# Mutating an antibody Fv against a DUF6974 protein

The target is a bacterial DUF6974 domain-containing protein: MLINITIQTFISQNELELSVSRWDQVKHEHMPKLHNLGLERYTTSRIWNQKEKHQLAHIFEYKDQNSMEACLPIWGSIEKLWREKITNKTQSFRGVQIDCLDAADTDG

The starting Fv, numbered sequentially along each chain: VH: QVQLVQSGAEVKKPGSSVKVSCKVSGGTYKYFSINWVRQAPGQGLEWMGRILYENGKTNYAQKFQGRVTITADESTSTAYMELSSLRSEDTAVYYCARADPPSGFEIWGQGTMVTVSS VL: DIQMTQSPSSLSASVGDRVTITCQASQDVYRYVNWYQHKPGKAPNLLISDADNLETGVPSRFSGSGSGTHFTFTISSLQPEDIATYYCQHYGYGGTYTFGQGTKLEIK

Backbone model:
């Protein structure tokens, strides 16, 4: 499984919350396509411990490299729809999952 | 550290084929691609194709589709690029390069000069 | 395949000058653009990934910016060792890559 962690930095808290709200409005439109292409899980978190910054963390879990690459145009297309209304900067960290310990995998 | 070591220079006749090797050393995980890029004299860099080490899936630039074949041998950690039906304009330095997905090409081989002349 | 059109094709500048190179994509590629430095007799060297991420060990005078179809690479204060040909590269769409034509940079 391949992991992408993207830190998105906004110029204000209001723009961060607008981004969250807009995604909530349209996510049903995009998520089935992304899941179909191999996006296994997408987690979004507000980052609270970075003073004077307004940041979201996005965690993408892809089945394999082909899946990650297949999703890239879809993510780019989504960003295009909002580019002129929300100013942000992104930084991405990509890696391979070497272990995953899930509480649901525990048998009694 | 990860290193890519390519096979030596080749001189070939038009119409023949060339097969260049790229040995991967120092790496242990399998989620990367080996990419092939060439540069003809006086020309820019040109991506030819790649192979995903994990599953052997290949992608080729449209220009080379049908003439290039990229393979990998996991047991020897070696990737291969074969270019067929050689012409004089195929004279170039051929590089292999490793990318961790999806990213730029961070690690490059030393290059292999292929000269095509009659 | 996506085309990357790089400008200018060659450039002469003095030590200390600010140098700017641009790259235009044939369609919206979001931030999926890398920049390379290539010196004769050596393998290409990745300087910038994902439009604006400076690679480890690359001097801070190098920078990149852009999103969508227009991308910019900047050397803030040209040094003698920066003589090279510079390439932009698109990645991610259909599992293929495309280099720009290159910009040959010379010192006056």

All structures and binding effects here are computed predictions, not experimental measurements.

Round 1. Mutating N to D at VH position 55 and P to R at VH position 101 gave a predicted loss. VH N55 had hydrogen-bonded to the target's N66, and VH P101 had rested against Q65. The variant could not be placed reliably on the target, and either new charge may have been responsible.

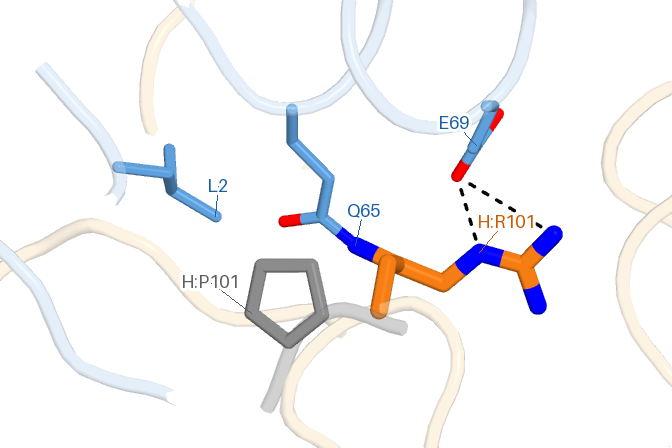
VH P to R at position 101 near target L2, Q65 and E69, with the old side chain gray, the new one orange and target residues blue, as in all close-ups. These views use one predicted model apiece and draw its polar contacts as dashes; only those that persist from model to model count as bonds in the text.

Round 2. R to Y at VH position 50, with Y to F at VL position 93, ranked lower. VH R50 had formed a salt bridge with target E69, while VL Y93 lay against P73. No dependable binding mode emerged. Losing the charge pair is a plausible cause, though neither mutation was tried alone.

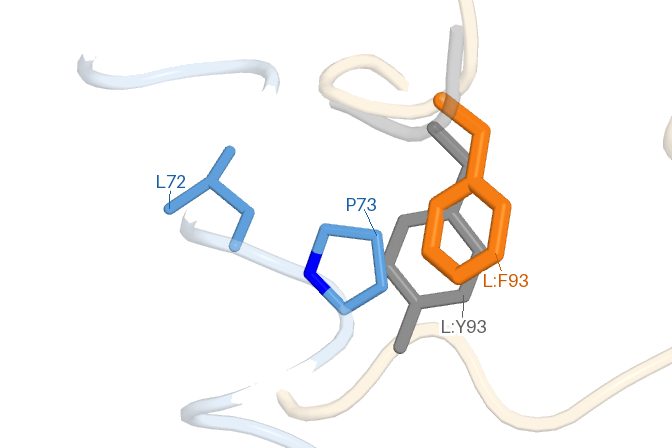
VL Y to F at position 93, with target L72 and P73.

Round 3. Y to M at VL position 30, in CDR-L1, had a negative predicted effect. The tyrosine had covered G76 and E79 on a target helix. With methionine the complex was too uncertain to explain the loss, and the starting design remained the incumbent.

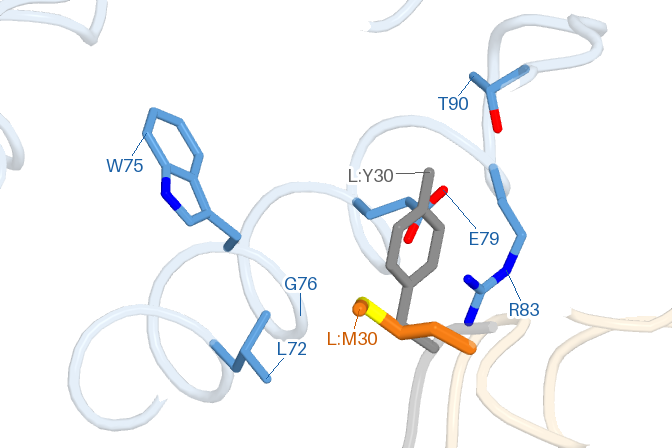
VL Y to M at position 30, with target L72, W75, G76 and E79.

Round 4. D to P at VL position 50 and Y to F at VL position 97 left the ranking about level and were not kept. The proline gave up a salt bridge to target R94, but VH D100 formed one instead, perhaps compensating. Neither residue at VL 97 made lasting contact with the target.

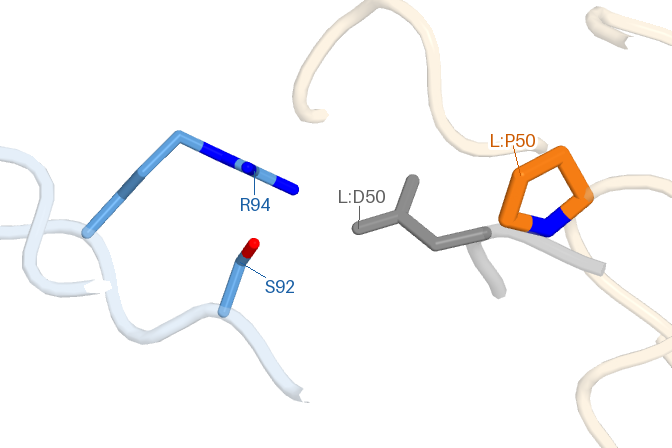
VL D to P at position 50, with target S92 and R94.

Round 5. Y to D at VL position 30 and Y to K at VL position 97 produced a predicted loss, with no trustworthy model of the complex. Aspartate would replace the ring covering target G76 and E79 with a negative charge, which E79 might repel. The lysine, at a position previously out of steady contact, could also have contributed.

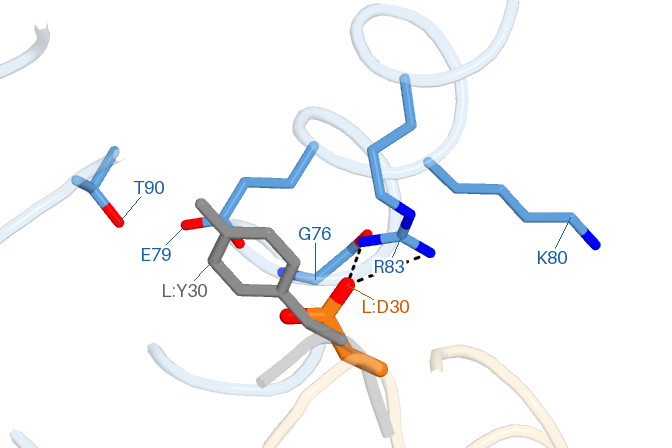
VL Y to D at position 30, with target G76, E79, K80 and R83.

Round 6. Y to M at VL position 91 ranked lower and left the Fv's placement uncertain. This CDR-L3 tyrosine had only grazed target L72 and R94, so its direct contacts offered little explanation. The ring may have helped shape the loop.

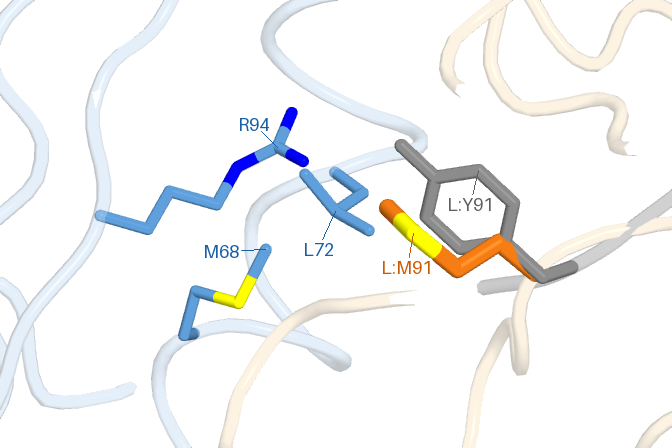
VL Y to M at position 91, with target M68, L72 and R94.

Round 7. D to W at VL position 28, with N to D at VL position 53, brought a large predicted gain and became the incumbent. VL D28 had touched target K80 and formed a salt bridge with R83. The tryptophan instead lay against E79 and K80 and hydrogen-bonded to the backbone of G76. VL 53 was peripheral before and after. A broad ring on the helix is the likelier explanation, although the two mutations were not separated.

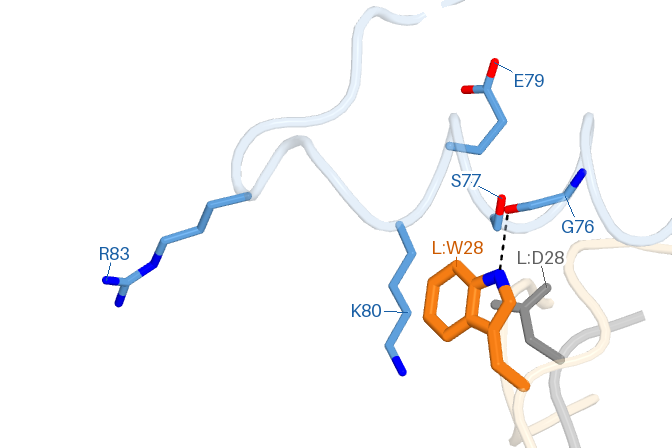
VL D to W at position 28, with target G76, E79, K80 and R83.

Round 8. Y to Q at VL position 30 had a positive predicted effect and was carried forward. Glutamine still touched target G76 and E79, but the Fv shifted. VL W28 added packing against G76 and R83 and moved its hydrogen bond to E79, while VH P102 and VL Y32 each lost an interaction with L72. A slimmer neighbor may have let the tryptophan settle.

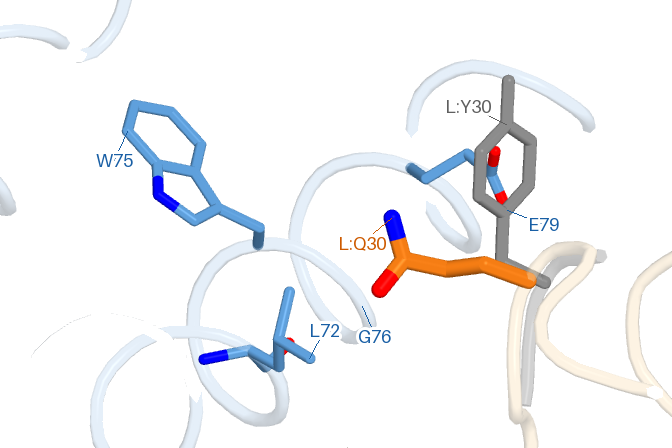
VL Y to Q at position 30, with the old binder overlaid on the new pose beside target L72, W75, G76 and E79.

Round 9. Another predicted gain came from P to I at VH position 102, making a new incumbent. This CDR-H3 proline had touched target L2, M68 and R94. Isoleucine gave up L2 but added Q65 and E69, keeping the backbone hydrogen bond to R94. Its branched hydrophobic side chain probably fitted the space along the helix better. VL Q30 also gained a hydrogen bond to the G76 backbone.

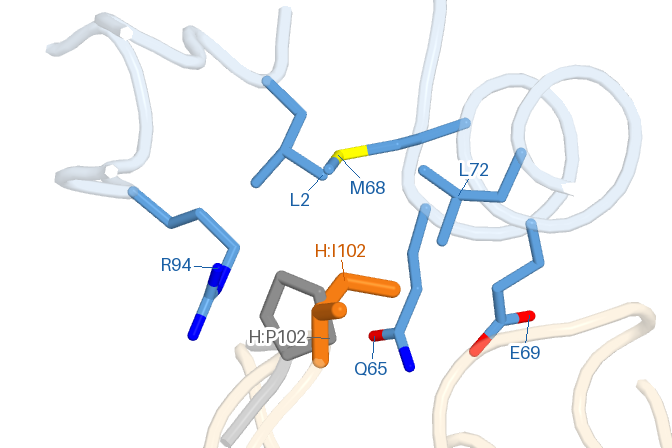
VH P to I at position 102, with target Q65, M68, E69 and R94.

Round 10. Y to T at VL position 91 ranked lower. In the incumbent, this tyrosine hydrogen-bonded to target R94, whereas the much shorter threonine only brushed L72. VH I102 also lost contact with Q65. Together with round 6, this suggested that the position needed tyrosine's shape and reach.

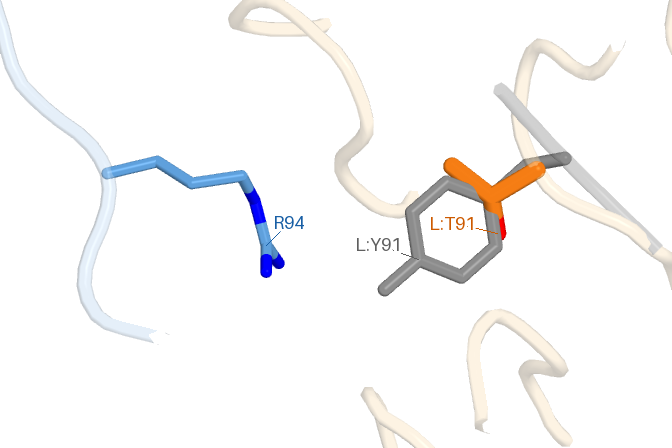
VL Y to T at position 91, with target R94.

Round 11. The predicted effect of G to R at VL position 95 was negative. Glycine had scarcely met target E69, while arginine lay against N66 and E69 and hydrogen-bonded to N66. However, the hydrogen bonds from VH N55 to N66, VL Q30 to G76 and VL Y91 to R94 disappeared. The new contacts apparently did not repay that disruption.

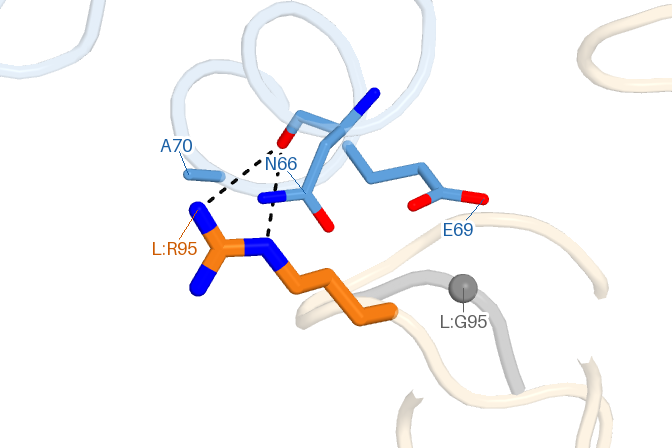
VL G to R at position 95, with target N66, E69 and A70.

Round 12. Q to M at VL position 30 and R to K at VL position 31 ranked higher, and both joined the incumbent. Methionine lost glutamine's hydrogen bond to target G76 but extended the packing from G76 and E79 to L72 and W75, good partners for a flexible hydrophobic chain. Lysine kept arginine's hydrogen bond to the T90 backbone. Methionine had ranked lower in round 3, so any benefit probably depended on its new surroundings, such as VL W28 or K31.

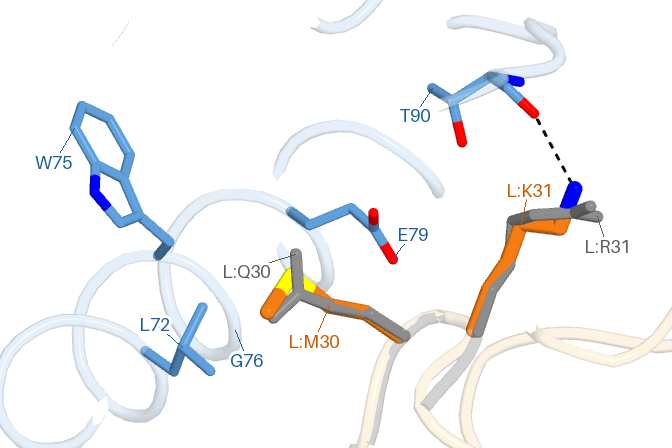
VL Q to M at position 30 and R to K at position 31, with target L72, W75, G76, E79 and T90.

Round 13. Y to L at VL position 32 made no clear predicted difference, so the incumbent stayed. Leucine kept the contact with target L72 but lost tyrosine's packing and hydrogen bond with R94. Covering L72 may have been this position's main contribution.

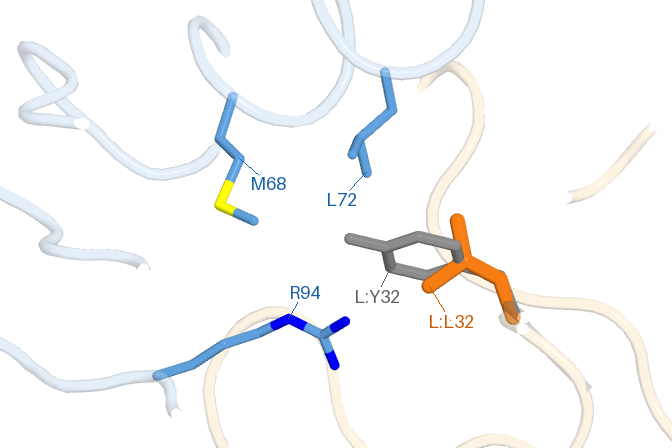
VL Y to L at position 32, with target M68, L72 and R94.

Round 14. P to I at VH position 101, with D back to N at VL position 53, ranked about the same and was not adopted. Isoleucine added target L2 and V96 to the existing Q65 contact, while VL 53 lost its faint touch on Q91. The extra hydrophobic contact brought no evident benefit in this pairing.

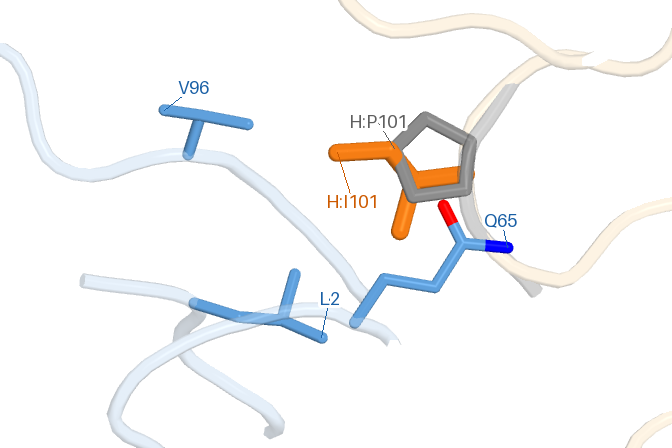
VH P to I at position 101, with target L2, Q65 and V96.

Round 15. G to N at VL position 92 caused a large predicted loss. Glycine had only skimmed target E69 and L72, and asparagine made no lasting contact. Elsewhere, VH N55 lost its hydrogen bond to N66, and VH I102 lost both its Q65 contact and its backbone bond to R94. CDR-L3 may need glycine's small size or backbone freedom here.

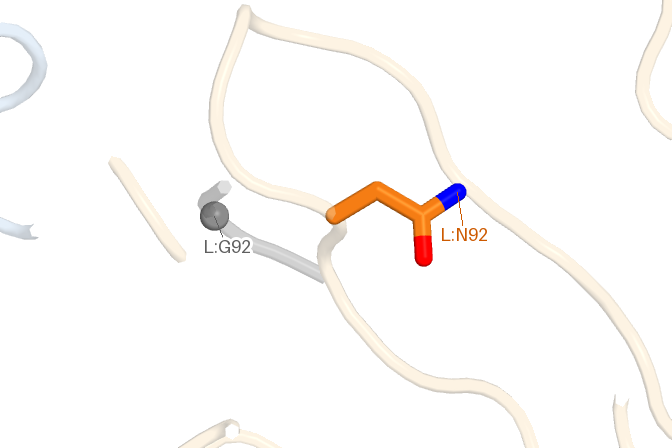
VL G to N at position 92, with the old binder overlaid on the new pose and no target residue near enough to draw.

Round 16. K to R at VL position 31 and G to D at VL position 92 ranked far lower, with no reliable placement on the target. Both lysine and arginine at VL 31 had previously bonded to the target's T90 backbone. That made the aspartate, which replaced a glycine near acidic E69, the stronger suspect.

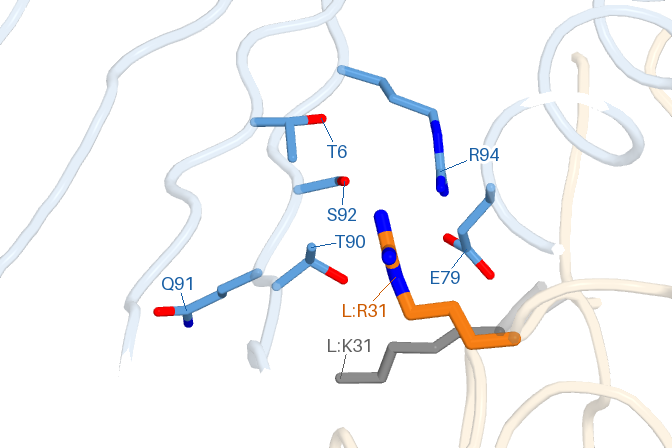
VL K to R at position 31, with the variant overlaid on the earlier design's pose near target T90, Q91 and S92.

Round 17. I to P at VH position 102, with G to Y at VL position 92, gave a large predicted loss. Proline kept target M68 and R94 but gave up Q65 and E69, undoing the packing gained in round 9. Tyrosine reached L72, yet the backbone hydrogen bond between VL G94 and target E69 vanished. Both mutations may have hurt.

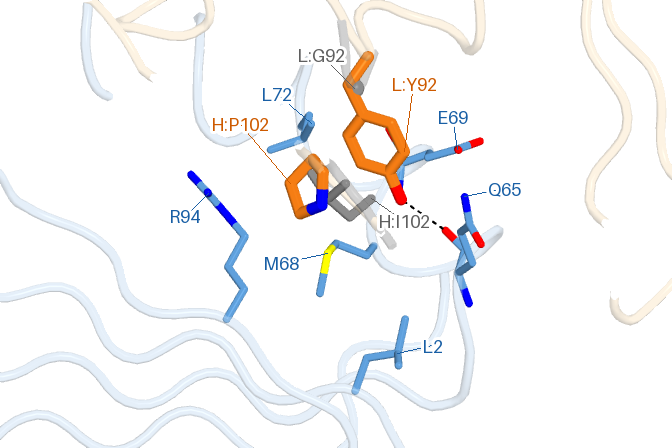
VH I to P at position 102 and VL G to Y at position 92, with target Q65, M68, E69, L72 and R94.

Round 18. Y to D at VL position 93 had a negative predicted effect. The ring had rested on target L72 and P73, whereas aspartate made only glancing contact with E69 and P73. VH L52 also lost Q65. A short, charged side chain probably suited this nonpolar patch poorly.

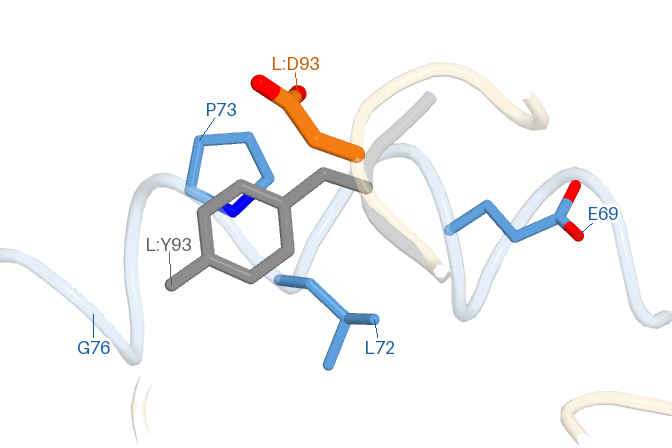
VL Y to D at position 93, with target E69, L72, P73 and G76.

The best design was the incumbent from round 12, which ranked far above the start and had a confidently predicted interface. It carried VH I102 and VL W28, M30, K31 and D53: VH: QVQLVQSGAEVKKPGSSVKVSCKVSGGTYKYFSINWVRQAPGQGLEWMGRILYENGKTNYAQKFQGRVTITADESTSTAYMELSSLRSEDTAVYYCARADPISGFEIWGQGTMVTVSS VL: DIQMTQSPSSLSASVGDRVTITCQASQWVMKYVNWYQHKPGKAPNLLISDADDLETGVPSRFSGSGSGTHFTFTISSLQPEDIATYYCQHYGYGGTYTFGQGTKLEIK

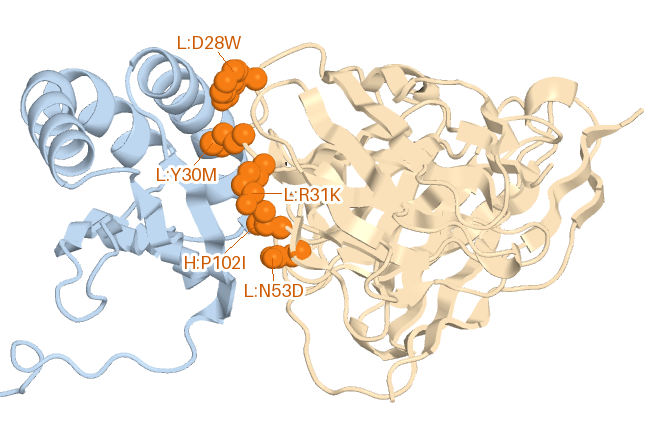
The final complex, with the target pale blue, the binder pale orange and side chains that differ from the start shown as orange spheres.

For this target, the predictions favored covering the helical face from Q65 to R83 with well-fitted, largely hydrophobic side chains. These were tryptophan at VL 28 over G76, K80 and R83, and isoleucine at VH 102 against Q65, M68 and E69. Tyrosine at VL 93 covered L72 and P73, and either tyrosine or leucine at VL 32 served against L72. Methionine at VL 30 reached L72 and W75, but was favored only alongside the other mutations.

The favored design also kept polar links from VH R50 to E69, VH N55 to N66, VL K31 to the T90 backbone and VL Y91 to R94. The salt bridge from VL D50 to R94 looked more replaceable.

The predictions argued most strongly against replacing glycine at VL 92, since every variant that did so ranked far lower. They also disfavored methionine or threonine at VL 91, aspartate at VL 93 and arginine at VL 95, where new contacts came at the expense of existing ones.